# Side-chain substitutions in a minibinder for a Uma2 family endonuclease

A tryptophan, bearing the largest of the standard side chains, sits in a loop near the N-terminus of our target, a Uma2 family endonuclease from Stackebrandtia albiflava. The designed partner is a 74-residue minibinder.

Target sequence: MAAEPDFTFPAVWTEDDLATLPEDGHRYEIVDGSLIMTPPASYHHQSISFNLSLLLHDAAFKGWKVRTELGVRVPGANLVPDIVVLRPDGARPGLWQAAGSVALVVEIASKSTKVFDDEVKKRLYAAAGIPSYWQITQDGDLLAHSGPKPDGYGDTVVAAPGRVFDAAEPFPIRFDPADLAD

Starting binder: RNLNDDTVTSRRIGDSVRLIVYDPDDDDDDPEIFDVPLENLRVIDEDDDTGTMTVEFETDDGEIATVRLLRLLN

A model of the two together, with the target as the first chain:
């Protein structure tokens, strides 16, 4: 008879459980009580994140905040998008921000995150009423979702690399997705 | 096989841990699911300061898999 491990492992993970997580380079999220551990981002992923954050920062209205890897509370989940754009006066102390303060979330594809980005997170962000959700795919396409509804986003615009993406939301911004990669 | 090279979800279900591993090389994005009884997990490393541990278990194919788990200190 093997001895059982001497540990407590929760049936449902909560935001309070995340308060003591190690700073080990992994990203930790909760979806419907399950803990999601995502390995550290590649150089390529980090380059896209940095370059897009600069473009968003430069285009943002005064007082709007662009942050990377900030936590967002949505119904049923604690998510950490690659980029978050907050409205003025929307920021709160700490990691976790209210979905109502968020104007845009961006998820940048990696090998390990495709299912969550395409299906799970899109549904959760839309149900939370986040006005704009952008995905950068593994092929470098930008998918800009808008028109949030309880079951998803009502509109999607696709900009492939080599084509200009031109949006009015969250604020006027124009760029070619090809320019995001180093 | 180190499961933490991929995105892993974890949740206790009764006396087992359910691990869902998202393997990017799977052509249909079907995740791999392990339901491992707690008694079948062998702790091979612990860090009490962070509340983490590395466990190993034998898969149905006879491979040894390892995964880092977070635990709540009680």
């Amino acid at each position: 008879m093997a001895a059982e491990p001497d540990f407590t492992f929760p049936a449902v993970w909560t935001e309070d459980d995340l308060a003591t997580l190690p700073e080990d380079g992994h990203r930790y999220e909760i979806v419907d009580g399950s803990l999601i551990m995502t390995p550290p981002a590649s150089y390529h992923h980090q380059s896209i994140s940095f370059n897009l954050s600069l473009l968003l920062h430069d285009a943002a209205f005064k007082g709007w905040k662009v942050r990377t890897e900030l936590g967002v509370r949505v119904p049923g989940a604690n998510l950490v998008p690659d980029i978050v754009v907050l409205r003025p006066d929307g920021a709160r102390p700490g990691l976790w921000q209210a979905a109502g303060s968020v104007a845009l979330v961006v998820e940048i594809a990696s090998k390990s995150t495709k299912v969550f980005d395409d299906e799970v997170k899109k549904r959760l962000y839309a149900a939370a009423g986040i006005p704009s959700y952008w995905q950068i795919t593994q092929d470098g396409d930008l998918l800009a979702h808008s028109g949030p509804k309880p079951d998803g986003y009502g509109d999607t615009v696709v900009a492939a690399p080599g084509r200009v993406f031109d949006a009015a939301e969250p604020f006027p911004i124009r760029f070619d997705p090809a320019d995001l990669a180093d | 096989r180190n499961l933490n090279d991929d995105t892993v979800t974890s949740r206790r279900i009764g006396d087992s841990v359910r691990l869902i591993v998202y393997d990017p090389d799977d052509d249909d994005d079907d995740p791999e699911i392990f339901d491992v009884p707690l008694e079948n997990l062998r702790v091979i490393d612990e860090d009490d300061d962070t509340g983490t541990m590395t466990v190993e278990f034998e898969t149905d194919d006879g491979e040894i898999a390892t995964v880092r788990l977070l635990r709540l200190l009680n």

That tryptophan is the target's W13. All structures and effects described here come from computation, and none has been confirmed by experiment. Each variant is built on the best design so far, called the current lead, and compared with it. Substitutions always refer to the binder.

## V17F

If the starting binder receives V17F, it is predicted to bind about as strongly as before. Phenylalanine adds an aromatic ring to the second strand, but neither version settles into a reliable position on the target, so there are no contacts to interpret. The starting design remains the current lead.

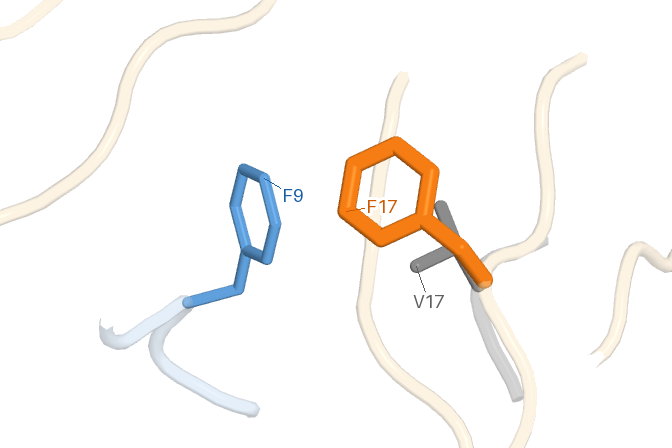
Close-up of V17F with target F9, showing the old side chain in gray, the new one in orange and the target in blue. The close-ups each come from a single predicted structure, whose polar contacts are dashed; the text follows the consensus of the predictions, so the two can differ.

## N74F

For the N74F variant, predicted binding is essentially unchanged. The binder's last residue goes from a polar amide to a hydrophobic ring, yet the placement on the target stays uncertain. The substitution is dropped.

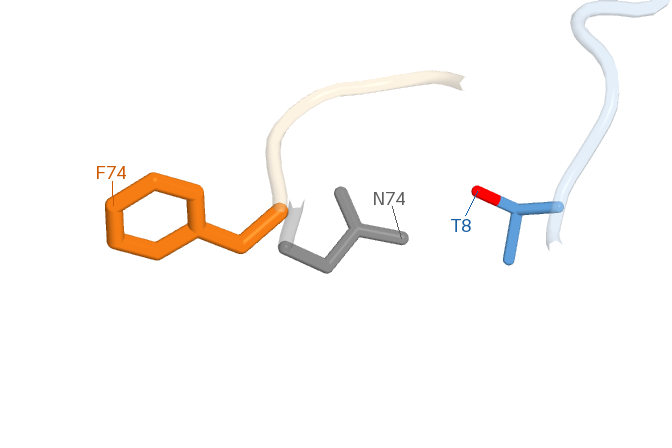
Close-up of N74F with target T8.

## E39D

The E39D mutant is predicted to be affinity-neutral. This loop substitution keeps the negative charge and shortens the side chain by one carbon. No dependable complex emerges, and the current lead stays.

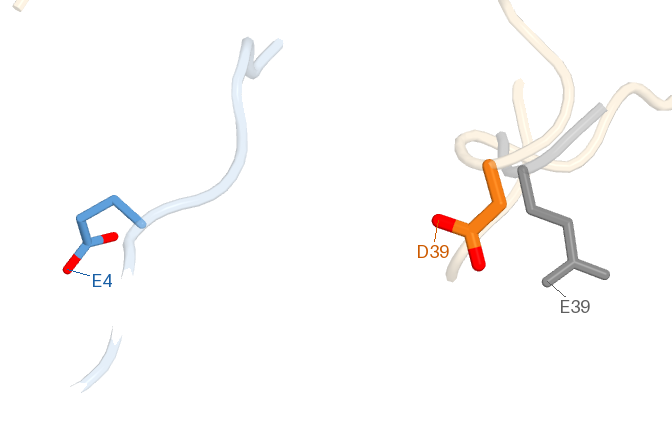
Close-up of E39D with target E4.

## R11H/D29Q

Once R11H/D29Q is made, the binder is expected to grip the target about as tightly as the current lead does. The pair removes a full positive charge from the first strand and a negative charge from a loop. Neither is kept, and without a trustworthy complex we learn little about what these positions prefer.

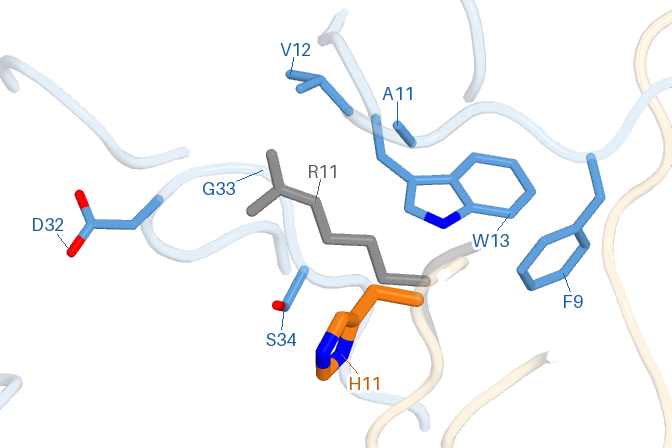
Close-up of R11H with target F9, A11, V12, W13, D32, G33 and S34.

## L72H

With L72H, the binder is predicted to bind more strongly. The design now takes up a credible position, with the new histidine, in the C-terminal loop, resting against target P10. Flat rings often sit well against proline, which may help, although this contact alone hardly explains why the whole complex settles. L72H becomes the current lead.

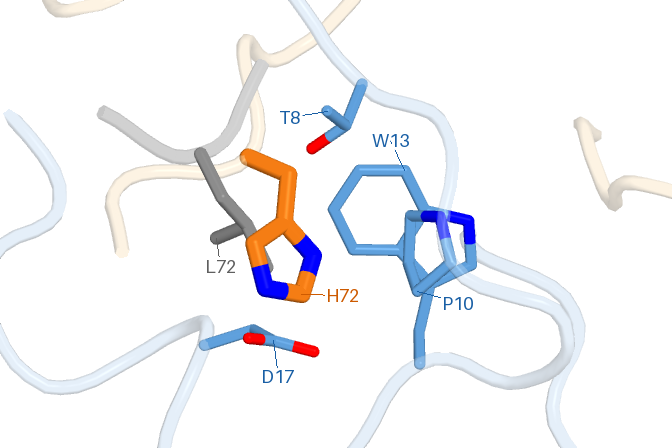
Close-up of L72H with target T8, P10, W13 and D17.

## R12Q

For the R12Q variant, the modelled interface binds worse. In the first strand, binder R12 lies against target F9 and hydrogen-bonds to its backbone. Glutamine keeps the packing but loses the bond, while binder Y22 loses contact with target S112. Glutamine may simply fit this spot poorly; the comparison does not establish that arginine's bond is required. The current lead is unchanged.

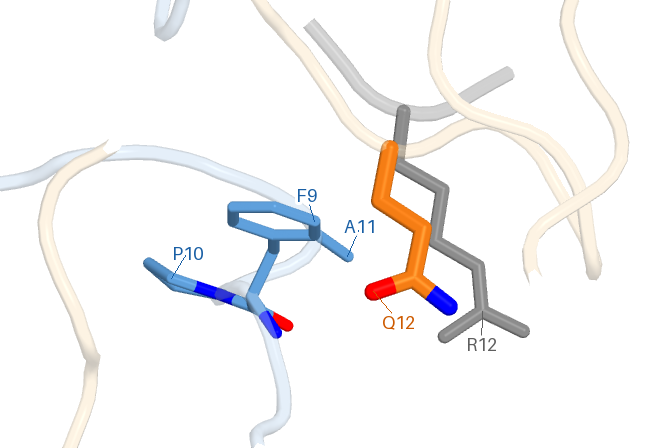
Close-up of R12Q with target F9, P10 and A11.

## V8P

V8P is classed as strongly affinity-reducing in the prediction. Binder V8, also in the first strand, makes a backbone-to-backbone hydrogen bond with target M37, the kind of link that joins strands into a sheet. With proline there, the binder no longer has a reliable placement at all.

Proline lacks a backbone NH and restricts the shape of the chain, so it probably disrupts this pairing. The variant is discarded.

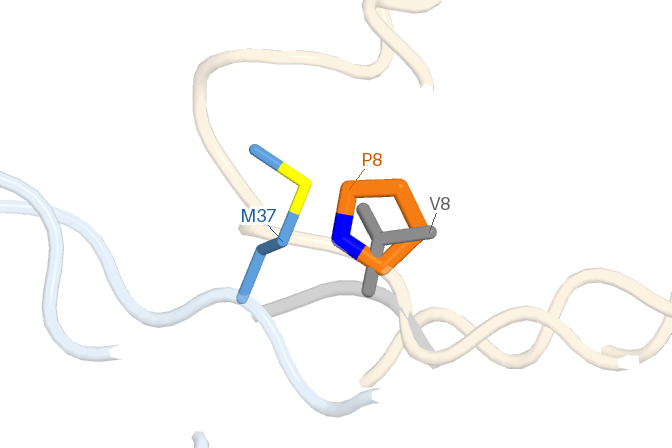
Close-up of V8P with target M37, the variant laid onto the earlier design's pose.

## P24V/R68A

Once P24V/R68A is made, the binder is expected to hold the target more loosely than the current lead does. At loop position 24, valine keeps proline's contact with target K111 and adds S112. In the sixth strand, R68 gives up a salt bridge to target D24, and the alanine only grazes target M37.

Elsewhere, binder Y22 loses target S112, while binder T7, R12 and L70 gain contacts. The missing salt bridge is a plausible cause of the decline, but the two substitutions are not tested separately. Neither is kept.

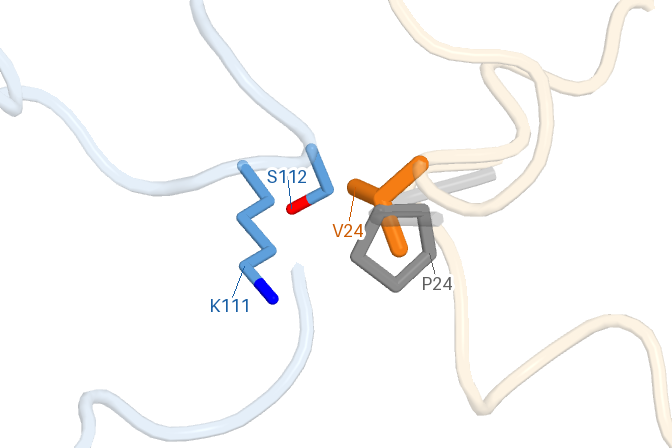
Close-up of P24V with target K111 and S112.

## T9V

If the current lead receives T9V, it is predicted to bind more strongly. In the first strand, threonine touches target I36 and F116, whereas valine touches I36 and V115. The two side chains have nearly the same shape, and replacing a hydroxyl with a methyl probably suits these nonpolar neighbours.

Binder H72 also gains hydrogen bonds to target T8, so some of the benefit may be indirect. Binder Y22 again loses target S112, which shows that this loss can accompany either outcome. T9V is carried forward.

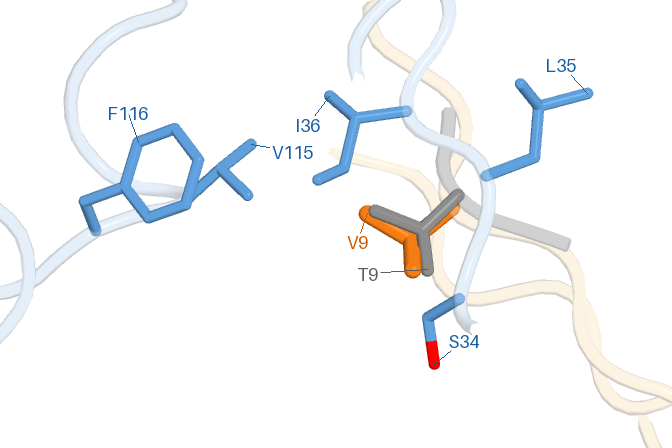
Close-up of T9V with target S34, L35, I36, V115 and F116.

## N4D/V8I/R12A

For the N4D/V8I/R12A variant, predicted binding improves. Loop position 4 loses a backbone hydrogen bond to target H26 and now only brushes H26 and P39. I8 preserves the backbone link to target M37 and adds packing against it. A12 gives up arginine's bond to the backbone of target F9, but lies against F9 and A11 and pairs its own backbone with target P10.

Nearby, binder S10 gains contact with target F9 and a backbone hydrogen bond to W13, and binder R11 meets target A11. Binder N74 leaves target T8. A closer fit of the first strand could explain the gain, though no single substitution can take the credit. All three enter the current lead, so arginine at position 12 is evidently dispensable in this setting.

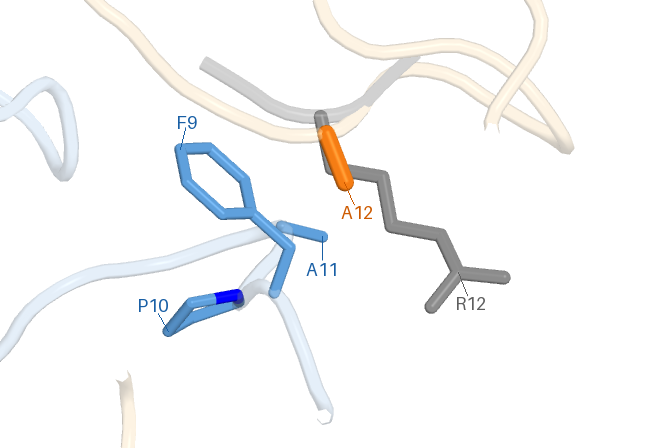
Close-up of R12A with target F9, P10 and A11.

## D6L/L41M

The D6L/L41M mutant is predicted to be affinity-enhancing. Both positions are in loops. Residue 6 only skims target M37 and P39 before and after, while M41 settles against target F7, which leucine hardly reached.

Binder L38 also meets F7, binder T7 hydrogen-bonds to the backbone of target S112, and the backbone of binder V43 bonds to target D6. Binder H72 loses a hydrogen bond to target T8. Better coverage of the F7 ring is a reasonable explanation, but removing the charge at binder position 6 could also matter. Both substitutions are kept.

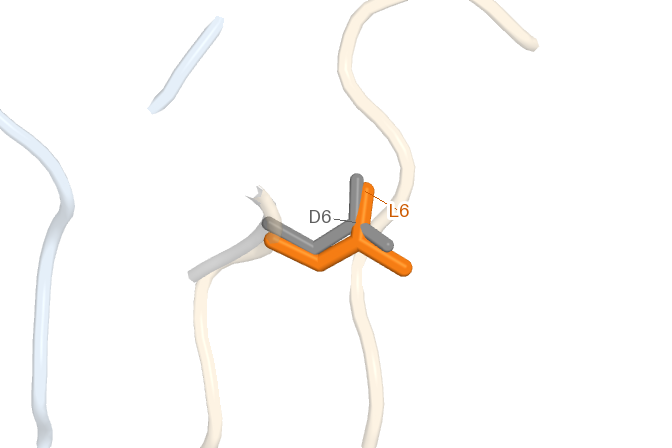
Close-up of D6L, with no target residue near enough to be drawn.

## S10M/D27P

Once S10M/D27P is made, the predicted grip is looser than that of the current lead. Binder S10 touches target F9 and makes backbone hydrogen bonds to W13 and L35. Methionine spreads across F9, W13, L35 and M37 and keeps the L35 bond, but loses the one to W13. In a loop, P27 gains a backbone bond to target K114, which aspartate scarcely contacted.

Binder L38 gains target F9, but binder T7 loses its bond to target S112 and binder V43 leaves target D6. The larger methionine may shift the strand, or proline may distort its loop. Extra packing does not guarantee a better design, and the pair is dropped.

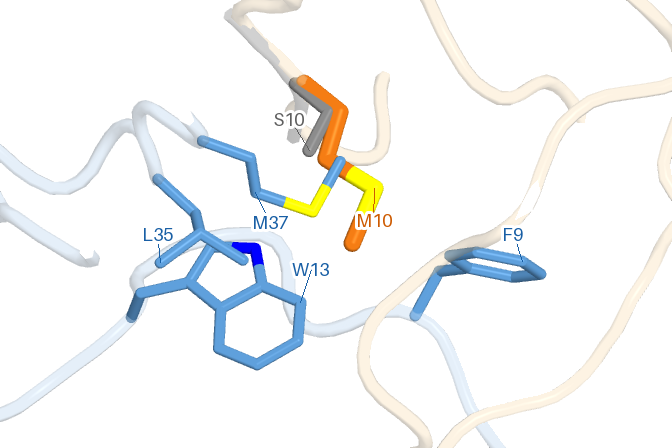
Close-up of S10M with target F9, W13, L35 and M37.

## A12Q

With A12Q, the binder is predicted to bind far less strongly. Glutamine still touches target F9, but the backbone pairing with target P10 disappears, as do binder V43's contacts with target D6.

Glutamine has now fared worse than both arginine and alanine here. Size alone cannot be the reason, since arginine is larger. One reading is that alanine lets the backbone approach closely and arginine compensates with its own hydrogen bond, while glutamine does neither. A12 stays.

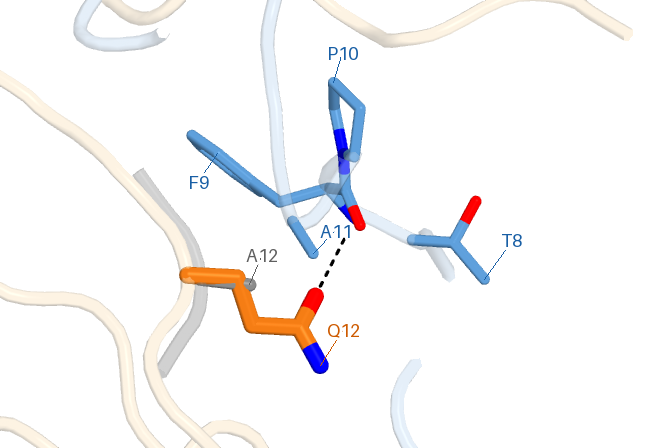
Close-up of A12Q with target T8, F9, P10 and A11.

## L70V/H72P

For the L70V/H72P variant, the modelled interface binds better. In the sixth strand, L70 touches target W13, P22, Y28 and L35. The smaller valine keeps P22 and Y28, releases W13 and L35, and adds L21. P72 retains histidine's packing against target P10 and W13, and rests against D17 instead of hydrogen-bonding to it.

Binder L73 and N74 now reach target T20, while binder M41 loses target F7 and binder V43 loses target D6. Proline may steady the terminal loop in a useful shape, though its effect cannot be separated from valine's. The pair joins the current lead.

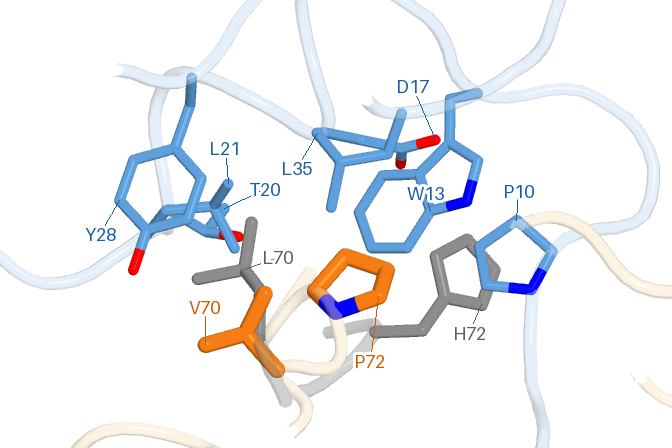
Close-up of L70V/H72P with target P10, W13, D17, T20, L21, Y28 and L35.

## L6G/V70S

L6G/V70S is classed as affinity-reducing in the prediction. Glycine, like leucine, makes only marginal contact with target M37 and P39, and also grazes S112. Serine trades valine's packing against target L21, P22 and Y28 for a hydrogen bond to Y28. That bond probably fails to repay the lost hydrophobic contact, although glycine's flexibility may also carry a cost. Neither is kept.

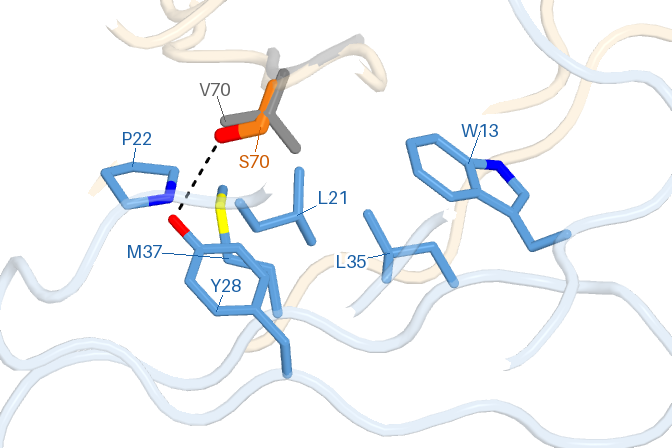
Close-up of V70S with target W13, L21, P22, Y28, L35 and M37.

## The final design

The best design overall is the L70V/H72P variant, which differs from the start by N4D/D6L/V8I/T9V/R12A/L41M/L70V/L72P. Its interface is modelled with confidence, and its predicted binding is far better than that of the starting design.

Final binder: RNLDDLTIVSRAIGDSVRLIVYDPDDDDDDPEIFDVPLENMRVIDEDDDTGTMTVEFETDDGEIATVRLVRPLN

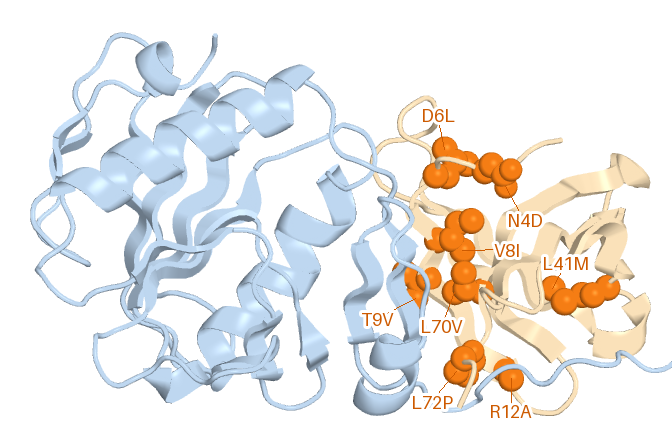
The whole final complex, with the target in pale blue, the binder in pale orange and the side chains that differ from the start as orange spheres.

## What this target wants from a binder

The predictions favor a binder strand that pairs with the target's backbone: binder I8 with target M37, S10 with L35, and A12 with P10. Along it, they favor branched hydrophobic side chains at 8 and 9 and small ones at 10 and 12, with the most direct side-chain evidence for valine at 9 and alanine at 12. Binder R11 adds hydrogen bonds to the backbone of target A11 and D32.

Around that strand, they favor nonpolar cover for the target's rings. Binder V17 and L69 meet target F9, binder L38, V43 and M53 meet target F7, and binder Y22 meets target F116. Near the binder's C-terminus, a compact hydrophobic residue at 70 suits target L21, P22 and Y28, and a ring at 72 suits P10 and W13. Binder L73 and N74 add hydrogen bonds to target T20 and D17.

The clearest things to avoid, by these predictions, are proline at binder position 8 and glutamine at 12. Methionine at 10, alanine at 68 and serine at 70 also deserve caution, though each is seen only alongside another substitution.